Nanobody mutations at a YjbQ family protein interface

The target, a bacterial YjbQ family protein: MTTTMPITLELQTQSAKEVVDITARVEALIGGASGGSCHLFLRQTTAGLMVVTNETGVPEDIMDILQTLTPPIAFRHDSRAHVAAHFLSALVGPSVHVPVRDGKLALGEFQRIVLMEFEGPRRREVEMRLLADA

The starting nanobody: QLQLVESGGGLVQPGGSLRLSCEASGFTLRDDGVAWYRQAPGKQRELVAFISLSGSTYYADSVKGRFTISRDNAKNTVYLQMNSLRPEDTAIYYCAKIPVVPRGPGESYWGKGTPVTVSS

Modelled complex:
Amino acid sequence: MTTTMPITLELQTQSAKEVVDITARVEALIGGASGGSCHLFLRQTTAGLMVVTNETGVPEDIMDILQTLTPPIAFRHDSRAHVAAHFLSALVGPSVHVPVRDGKLALGEFQRIVLMEFEGPRRREVEMRLLADA
Amino acid sequence: QLQLVESGGGLVQPGGSLRLSCEASGFTLRDDGVAWYRQAPGKQRELVAFISLSGSTYYADSVKGRFTISRDNAKNTVYLQMNSLRPEDTAIYYCAKIPVVPRGPGESYWGKGTPVTVSS
């Protein structure tokens, strides 16, 4: 298994809460690799990465559901909304790992890689590494 | 209207150099990442180099140390300087933008490519 140097994929989100499909951008950058896995790591702590369905409206419904998960507890930080964004980022996580096959992401028919923005608009950096088969 | 045009390809001997250009018209390249790809006959298109919005660069292992990607925002152009060329670098070279901001259908463009032949 061979690790390439990372690629920094930059995104500018445009809304406070946003679901950004990054699948095509990632696939454009896997560059003809015949096999292995693609590892993505988001460098910020107020957004997350997920693989979700691309069915119309469902990714946005998932965002809305996530927003309901912040319990009414006392926070030490001075902004409830900011802490909620950090919580959702931690819950969703900063990374996904997707198999690569025949120069493409080996995703199921309805799977998309999305960046979940919890505190935008903001510049987001996703590190991408290709771990190629030996 | 909106297009990317590659140029600078040609026939060159092994060990030679070429500078490819990727020029945008109808939009600015400084707002996006830009990738160079190549495709030899009968092979899959492969990523050669990438430059991010902030200027971070990536190179395929096969070209690292020999190729340099750079951006000239005043000329709305991205370059690929190719040094120490080898016969295995023979391909059609394409540039493409990698959008930083999500946009509607057709936001990514590819040029028609510029052929490079490395042969003695």

The site spans a target strand, including I7, E10 and Q12, the loop after it, and a helix bearing R25, A28 and L29. The nanobody meets it with CDR2, CDR3 and framework residues Y37 and L47. Numbering is sequential along each chain and follows no antibody scheme.

All structures and effects on binding described here come from computation rather than experiment. Each design is compared with the parent sequence, the best one so far, and its mutations carry forward only if it ranks higher.

What does S52T do in CDR2? It ranks far lower. Serine only grazes target T8 and E10, and with threonine the model finds no reliable binding arrangement. The extra methyl may crowd the strand, though such light contacts leave the cause unclear.

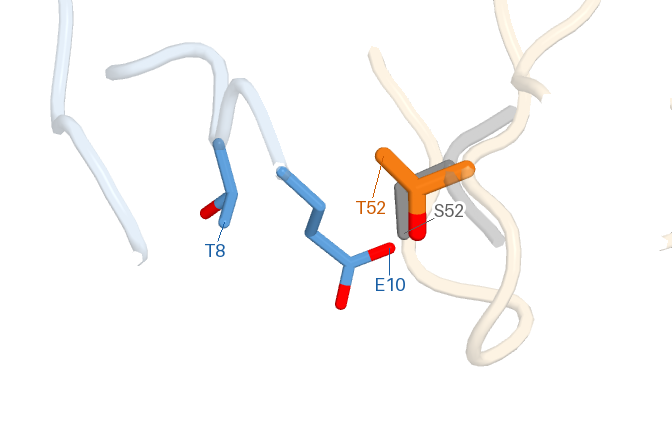
S52T is overlaid on the parent pose near target T8 and E10, with the old side chain gray, the new one orange and target residues blue. Dashes in these pictures mark polar contacts in a single prediction; the text goes by what most predictions agree on, which may be fewer bonds.

How do P102S and G106E fare together in CDR3? Predicted affinity increases greatly, and both enter the parent sequence. Proline simply rests against target V20. Serine keeps that contact and hydrogen bonds to target Q12, Q14 and E18, plausibly because it has the backbone NH and hydroxyl that proline lacks. Binder R103 also gains bonds to target Q14 and S15. Position 106 goes from no lasting contact to brushing target A24 and R25. This design alone cannot separate the two mutations.

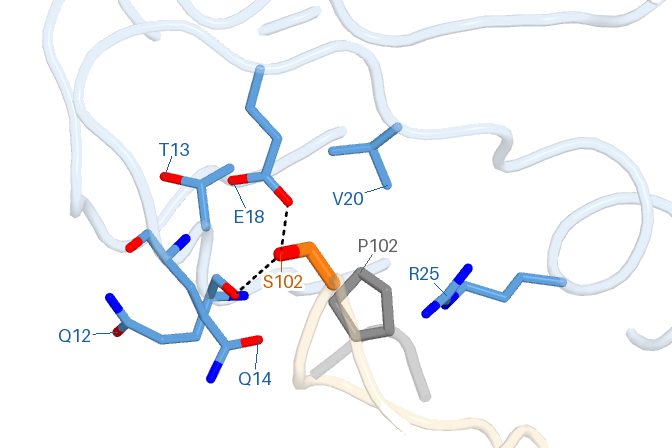
P102S is shown with target Q12, Q14, E18 and V20.

What follows from L53K in CDR2? The design is much less likely to bind, by the model. Leucine lies against target R123 while its backbone bonds to target E10. The lysine variant cannot be placed reliably, perhaps because it brings a positive charge beside the arginine.

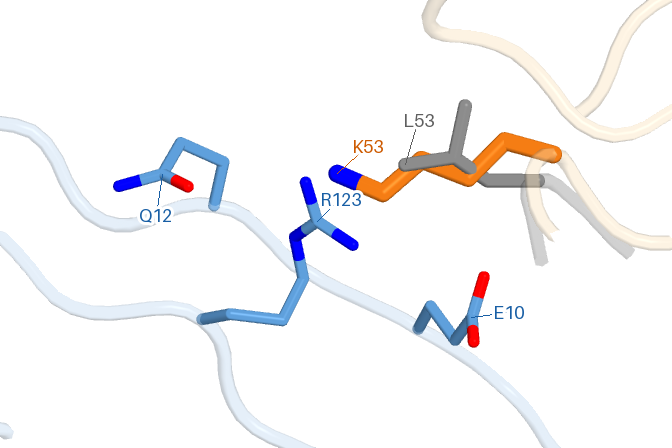
L53K is overlaid on the parent pose near target E10, Q12 and R123.

And S54H, next door? It is predicted to be strongly deleterious. Serine holds target E10 through both backbone and side chain, whereas histidine leaves the complex uncertain. Its ring probably cannot reproduce the short reach of the hydroxyl.

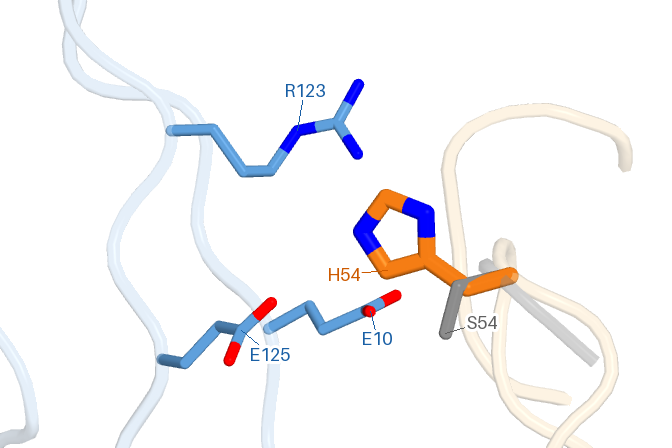
S54H is superimposed on the parent pose beside target E10, R123 and E125.

Where does S56V, also in CDR2, rank? It ranks lower. Both serine and valine merely skim target T8, so the contacts do not explain the decline.

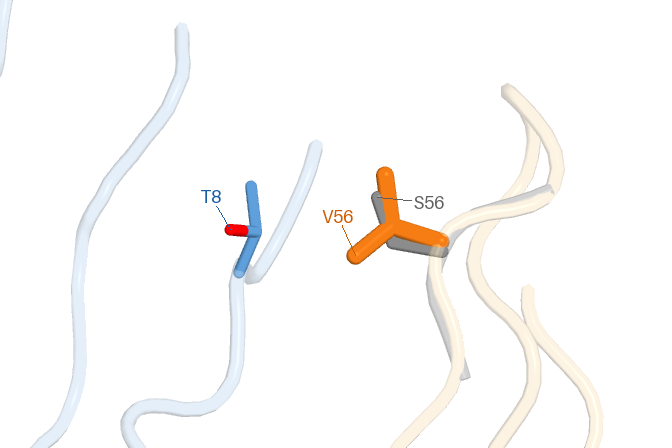
S56V is shown beside target T8.

What is the effect of F50W in CDR2? Predicted affinity decreases sharply. Phenylalanine bridges target I7 and L29, a hydrophobic patch between strand and helix. Tryptophan yields no dependable placement, suggesting that its larger ring fits poorly there.

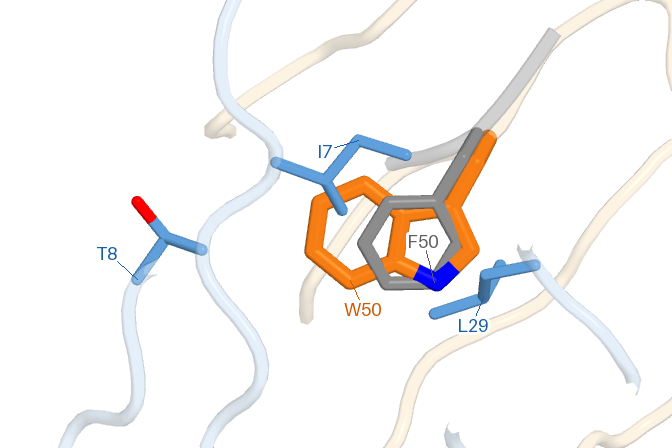
F50W is overlaid on the parent pose near target I7, T8 and L29.

How does V101K in CDR3 compare? It is predicted to boost binding greatly and joins the parent sequence. Lysine keeps the backbone bond to target R25 but here loses valine's packing against target Q14. Elsewhere, binder L47 gains a backbone bond to target G31, while binder S52 and Y58 settle against target E10 and M5, respectively. No salt bridge appears, so the benefit may reflect a shift in how the whole nanobody sits.

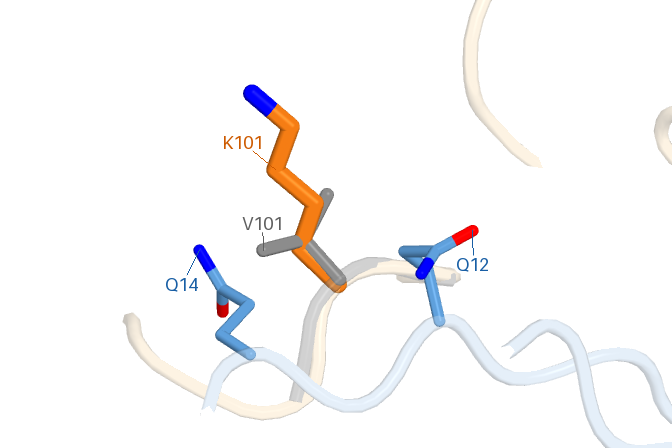
V101K is shown with target Q12 and Q14.

What happens with Y58L in CDR2? The design ranks far lower. Tyrosine covers target M5 and I7, but leucine reaches only I7. The contacts of binder L47 with target G31 and binder S52 with target E10 also disappear. The broad ring may help seat this side of the nanobody.

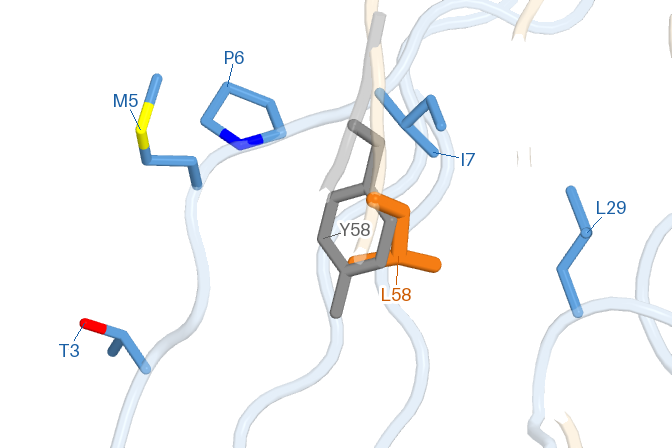
Y58L is shown among target M5, P6, I7 and L29.

What comes of pairing I98V and V100I in CDR3? Together they are predicted to diminish binding severely. Binder I98 lies against target R25 and L29, while V100 fits along target E10, L11 and Q12 and pairs with the Q12 backbone. The variant has no trustworthy pose. Packing here may depend on exact shape, but neither mutation can be singled out.

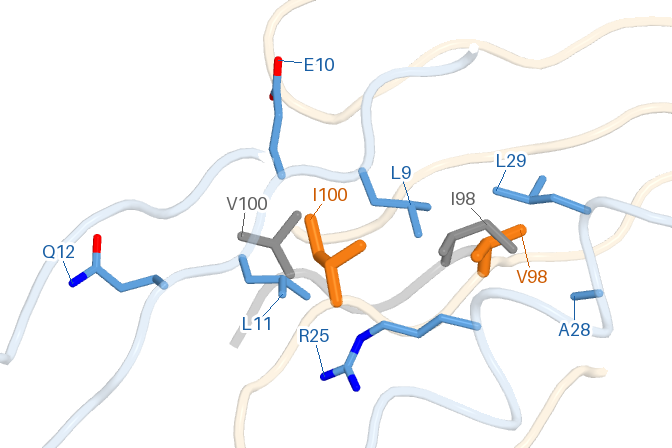
I98V and V100I are shown with target E10, L11, Q12, R25 and L29.

How does S102R fare in CDR3? It ranks far lower. Serine sits against target V20 within a web of hydrogen bonds to target Q12, Q14 and E18. Arginine could in principle pair with E18, yet no convincing complex emerges, probably because it is too long for the space.

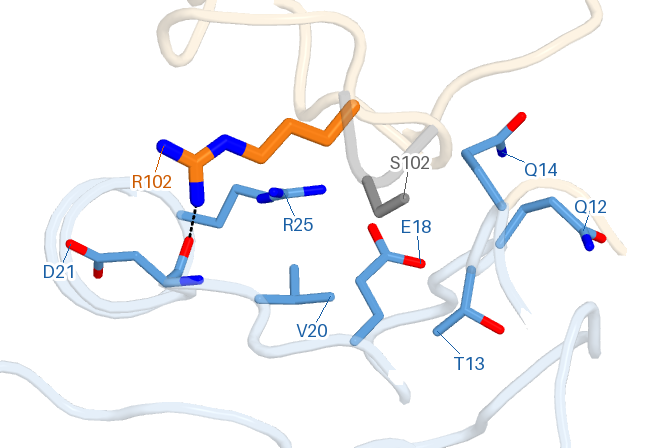
S102R is shown with target Q12, Q14, E18 and V20.

What does K101G do in the same loop? Predicted affinity decreases steeply, and the binding arrangement becomes uncertain. Lysine bonds to target R25 through its backbone, as valine did. Glycine has the same backbone atoms, but may leave the loop too flexible to present them.

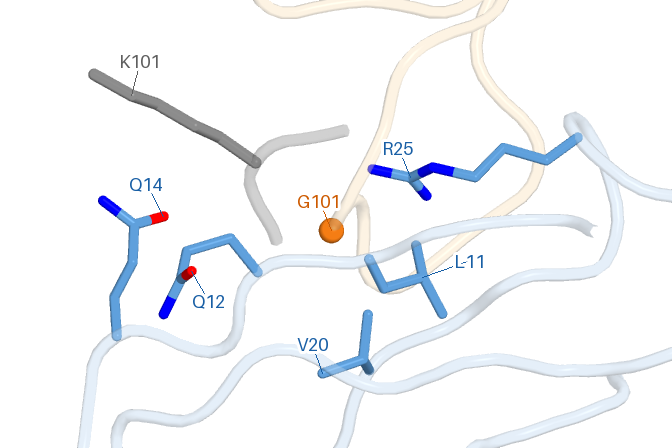
K101G is overlaid on the parent pose near target Q12, Q14 and R25.

Back in CDR2, what about F50Q? It is predicted to be highly deleterious. The ring covering target I7 and L29 gives way to a polar amide, and the model cannot settle on a pose. Taken with F50W, this suggests that both size and hydrophobicity matter.

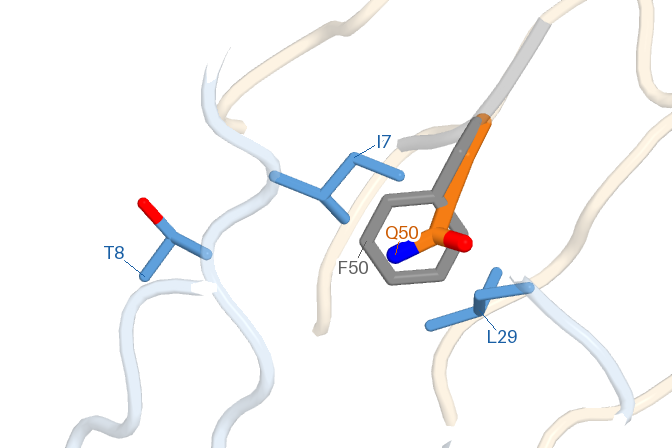
F50Q is superimposed on the parent pose beside target I7, T8 and L29.

Where does S102H in CDR3 stand? By the model, this design is far less likely to bind. Serine's bonds to target Q12, Q14 and E18 are replaced by an uncertain interface. Histidine can also hydrogen bond, so bulk is the likelier obstacle.

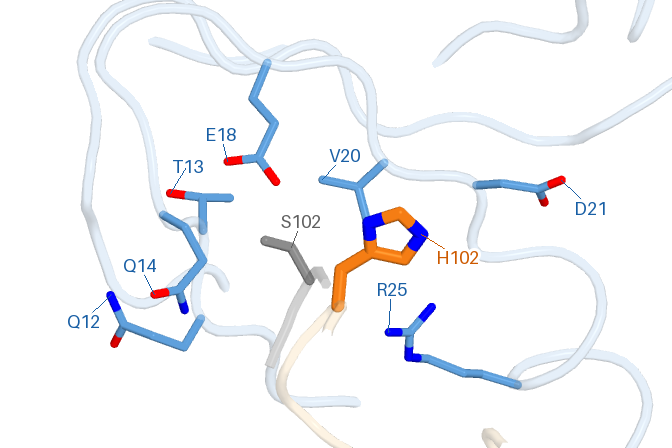
S102H is shown among target Q12, Q14, E18 and V20.

What results from V100I with R103S in CDR3? The design ranks lower. Isoleucine retains the backbone pairing with target Q12 but loses valine's contact with target L11. Serine at 103 hydrogen bonds to target Q14, yet lacks arginine's packing there and its bond to target S15. Binder S102 also loses a backbone bond to Q14. Either mutation could be responsible.

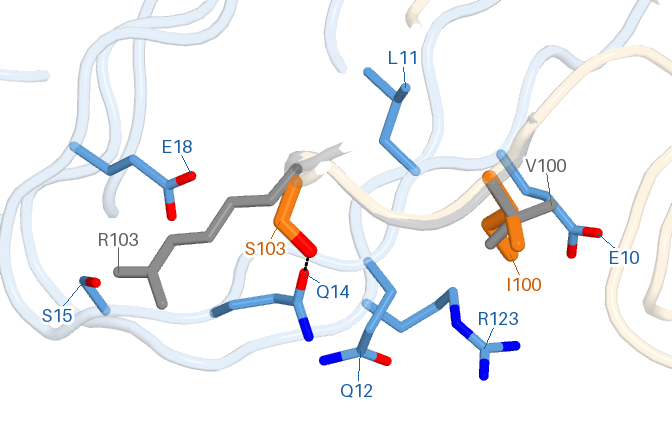
V100I and R103S are shown with target L11, Q12, Q14 and S15.

What does S108P do late in CDR3? It is predicted to be beneficial and is carried forward. Serine has no lasting contact, whereas proline rests on target A28 and may also stiffen the loop. Binder L53 and E106 pick up packing against target R123 and D21, respectively, although binder I98 loses target L29.

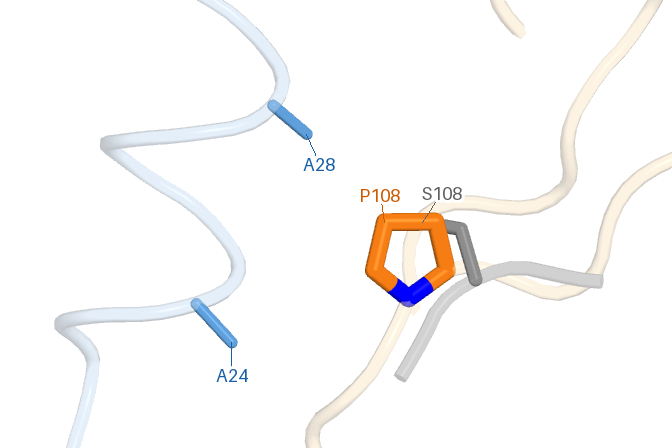
S108P is shown beside target A24 and A28.

What if E106G restores the starting residue in CDR3? The mutation is predicted to be neutral, and the parent sequence keeps E106. Glutamate touches target D21, but their like charges may offset that contact. Glycine only brushes target A24 and R25, while binder E107 comes to rest on A24. This suggests that P102S supplied most of the earlier joint gain.

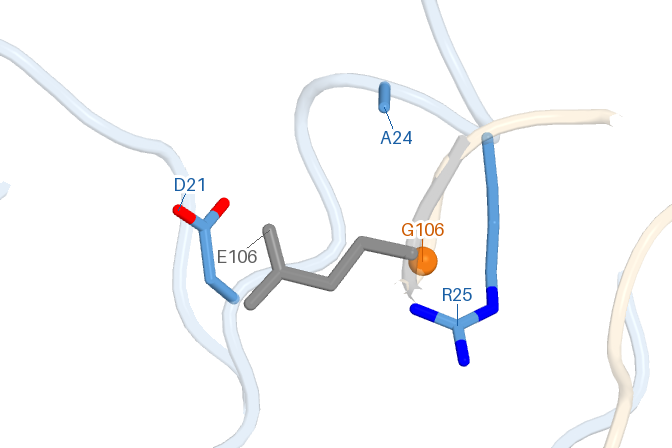
E106G is shown with target D21, A24 and R25.

How do S102L and P105K perform in CDR3? They rank far lower. Leucine contacts target L11, Q12, V20 and R25 and keeps the backbone pairing with Q12, but forfeits serine's other hydrogen bonds. Position 105 goes from grazing target R25 to no sustained contact, and binder L47 and R103 each lose a backbone bond. Added packing seems not to replace the polar network, though P105K may share the blame.

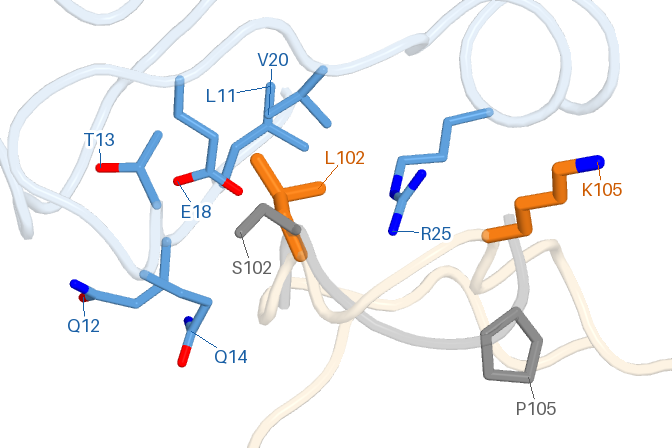
S102L and P105K are shown with target L11, Q12, E18, V20 and R25.

What about L53F with S54V in CDR2? Predicted affinity decreases greatly. Phenylalanine lies against target E10 and R123 but lacks leucine's backbone bond to E10. Valine scarcely reaches E10, losing both of serine's bonds. Leaving that glutamate without these partners probably explains the drop, although each mutation's share is unknown.

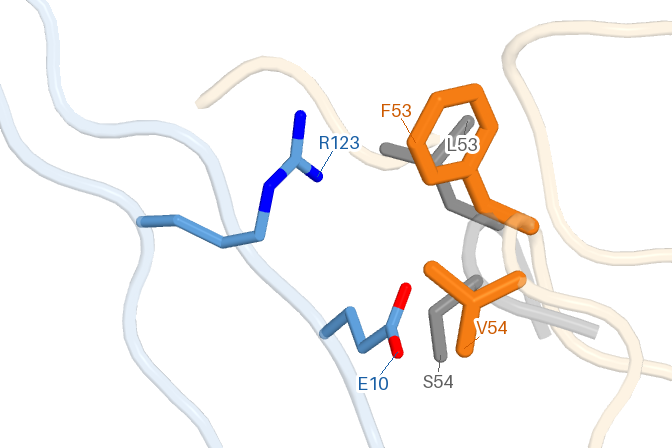
L53F and S54V are shown with target E10 and R123.

The best design overall carries V101K, P102S, G106E and S108P, ranks far higher than the start, and has a confidently predicted interface. Its sequence is: QLQLVESGGGLVQPGGSLRLSCEASGFTLRDDGVAWYRQAPGKQRELVAFISLSGSTYYADSVKGRFTISRDNAKNTVYLQMNSLRPEDTAIYYCAKIPVKSRGPEEPYWGKGTPVTVSS

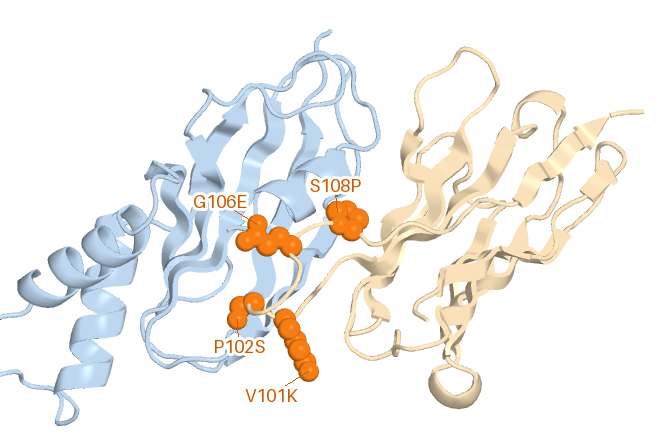
The whole final complex shows the target in pale blue and the binder in pale orange, with side chains that differ from the start as orange spheres.

Against this target, the predictions favor a binder that hydrogen bonds along the stretch from target E10 to S15 and covers the neighboring hydrophobic patch. In CDR3, V100 and a small, polar S102 pair with the target Q12 backbone, and R103 reaches target Q14 and S15. Lysine is preferred at binder position 101 and proline at 108, while 106 accepts glutamate or glycine. In CDR2, L53 and S54 hold target E10, and aromatic F50 and Y58 together cover target M5, I7 and L29, with framework Y37 and L47 resting on the helix. The predictions disfavor bulk at binder positions 54 and 102, branching at 52 and 56, lysine at 53, glycine at 101, leucine at 58, and a larger or polar replacement for F50.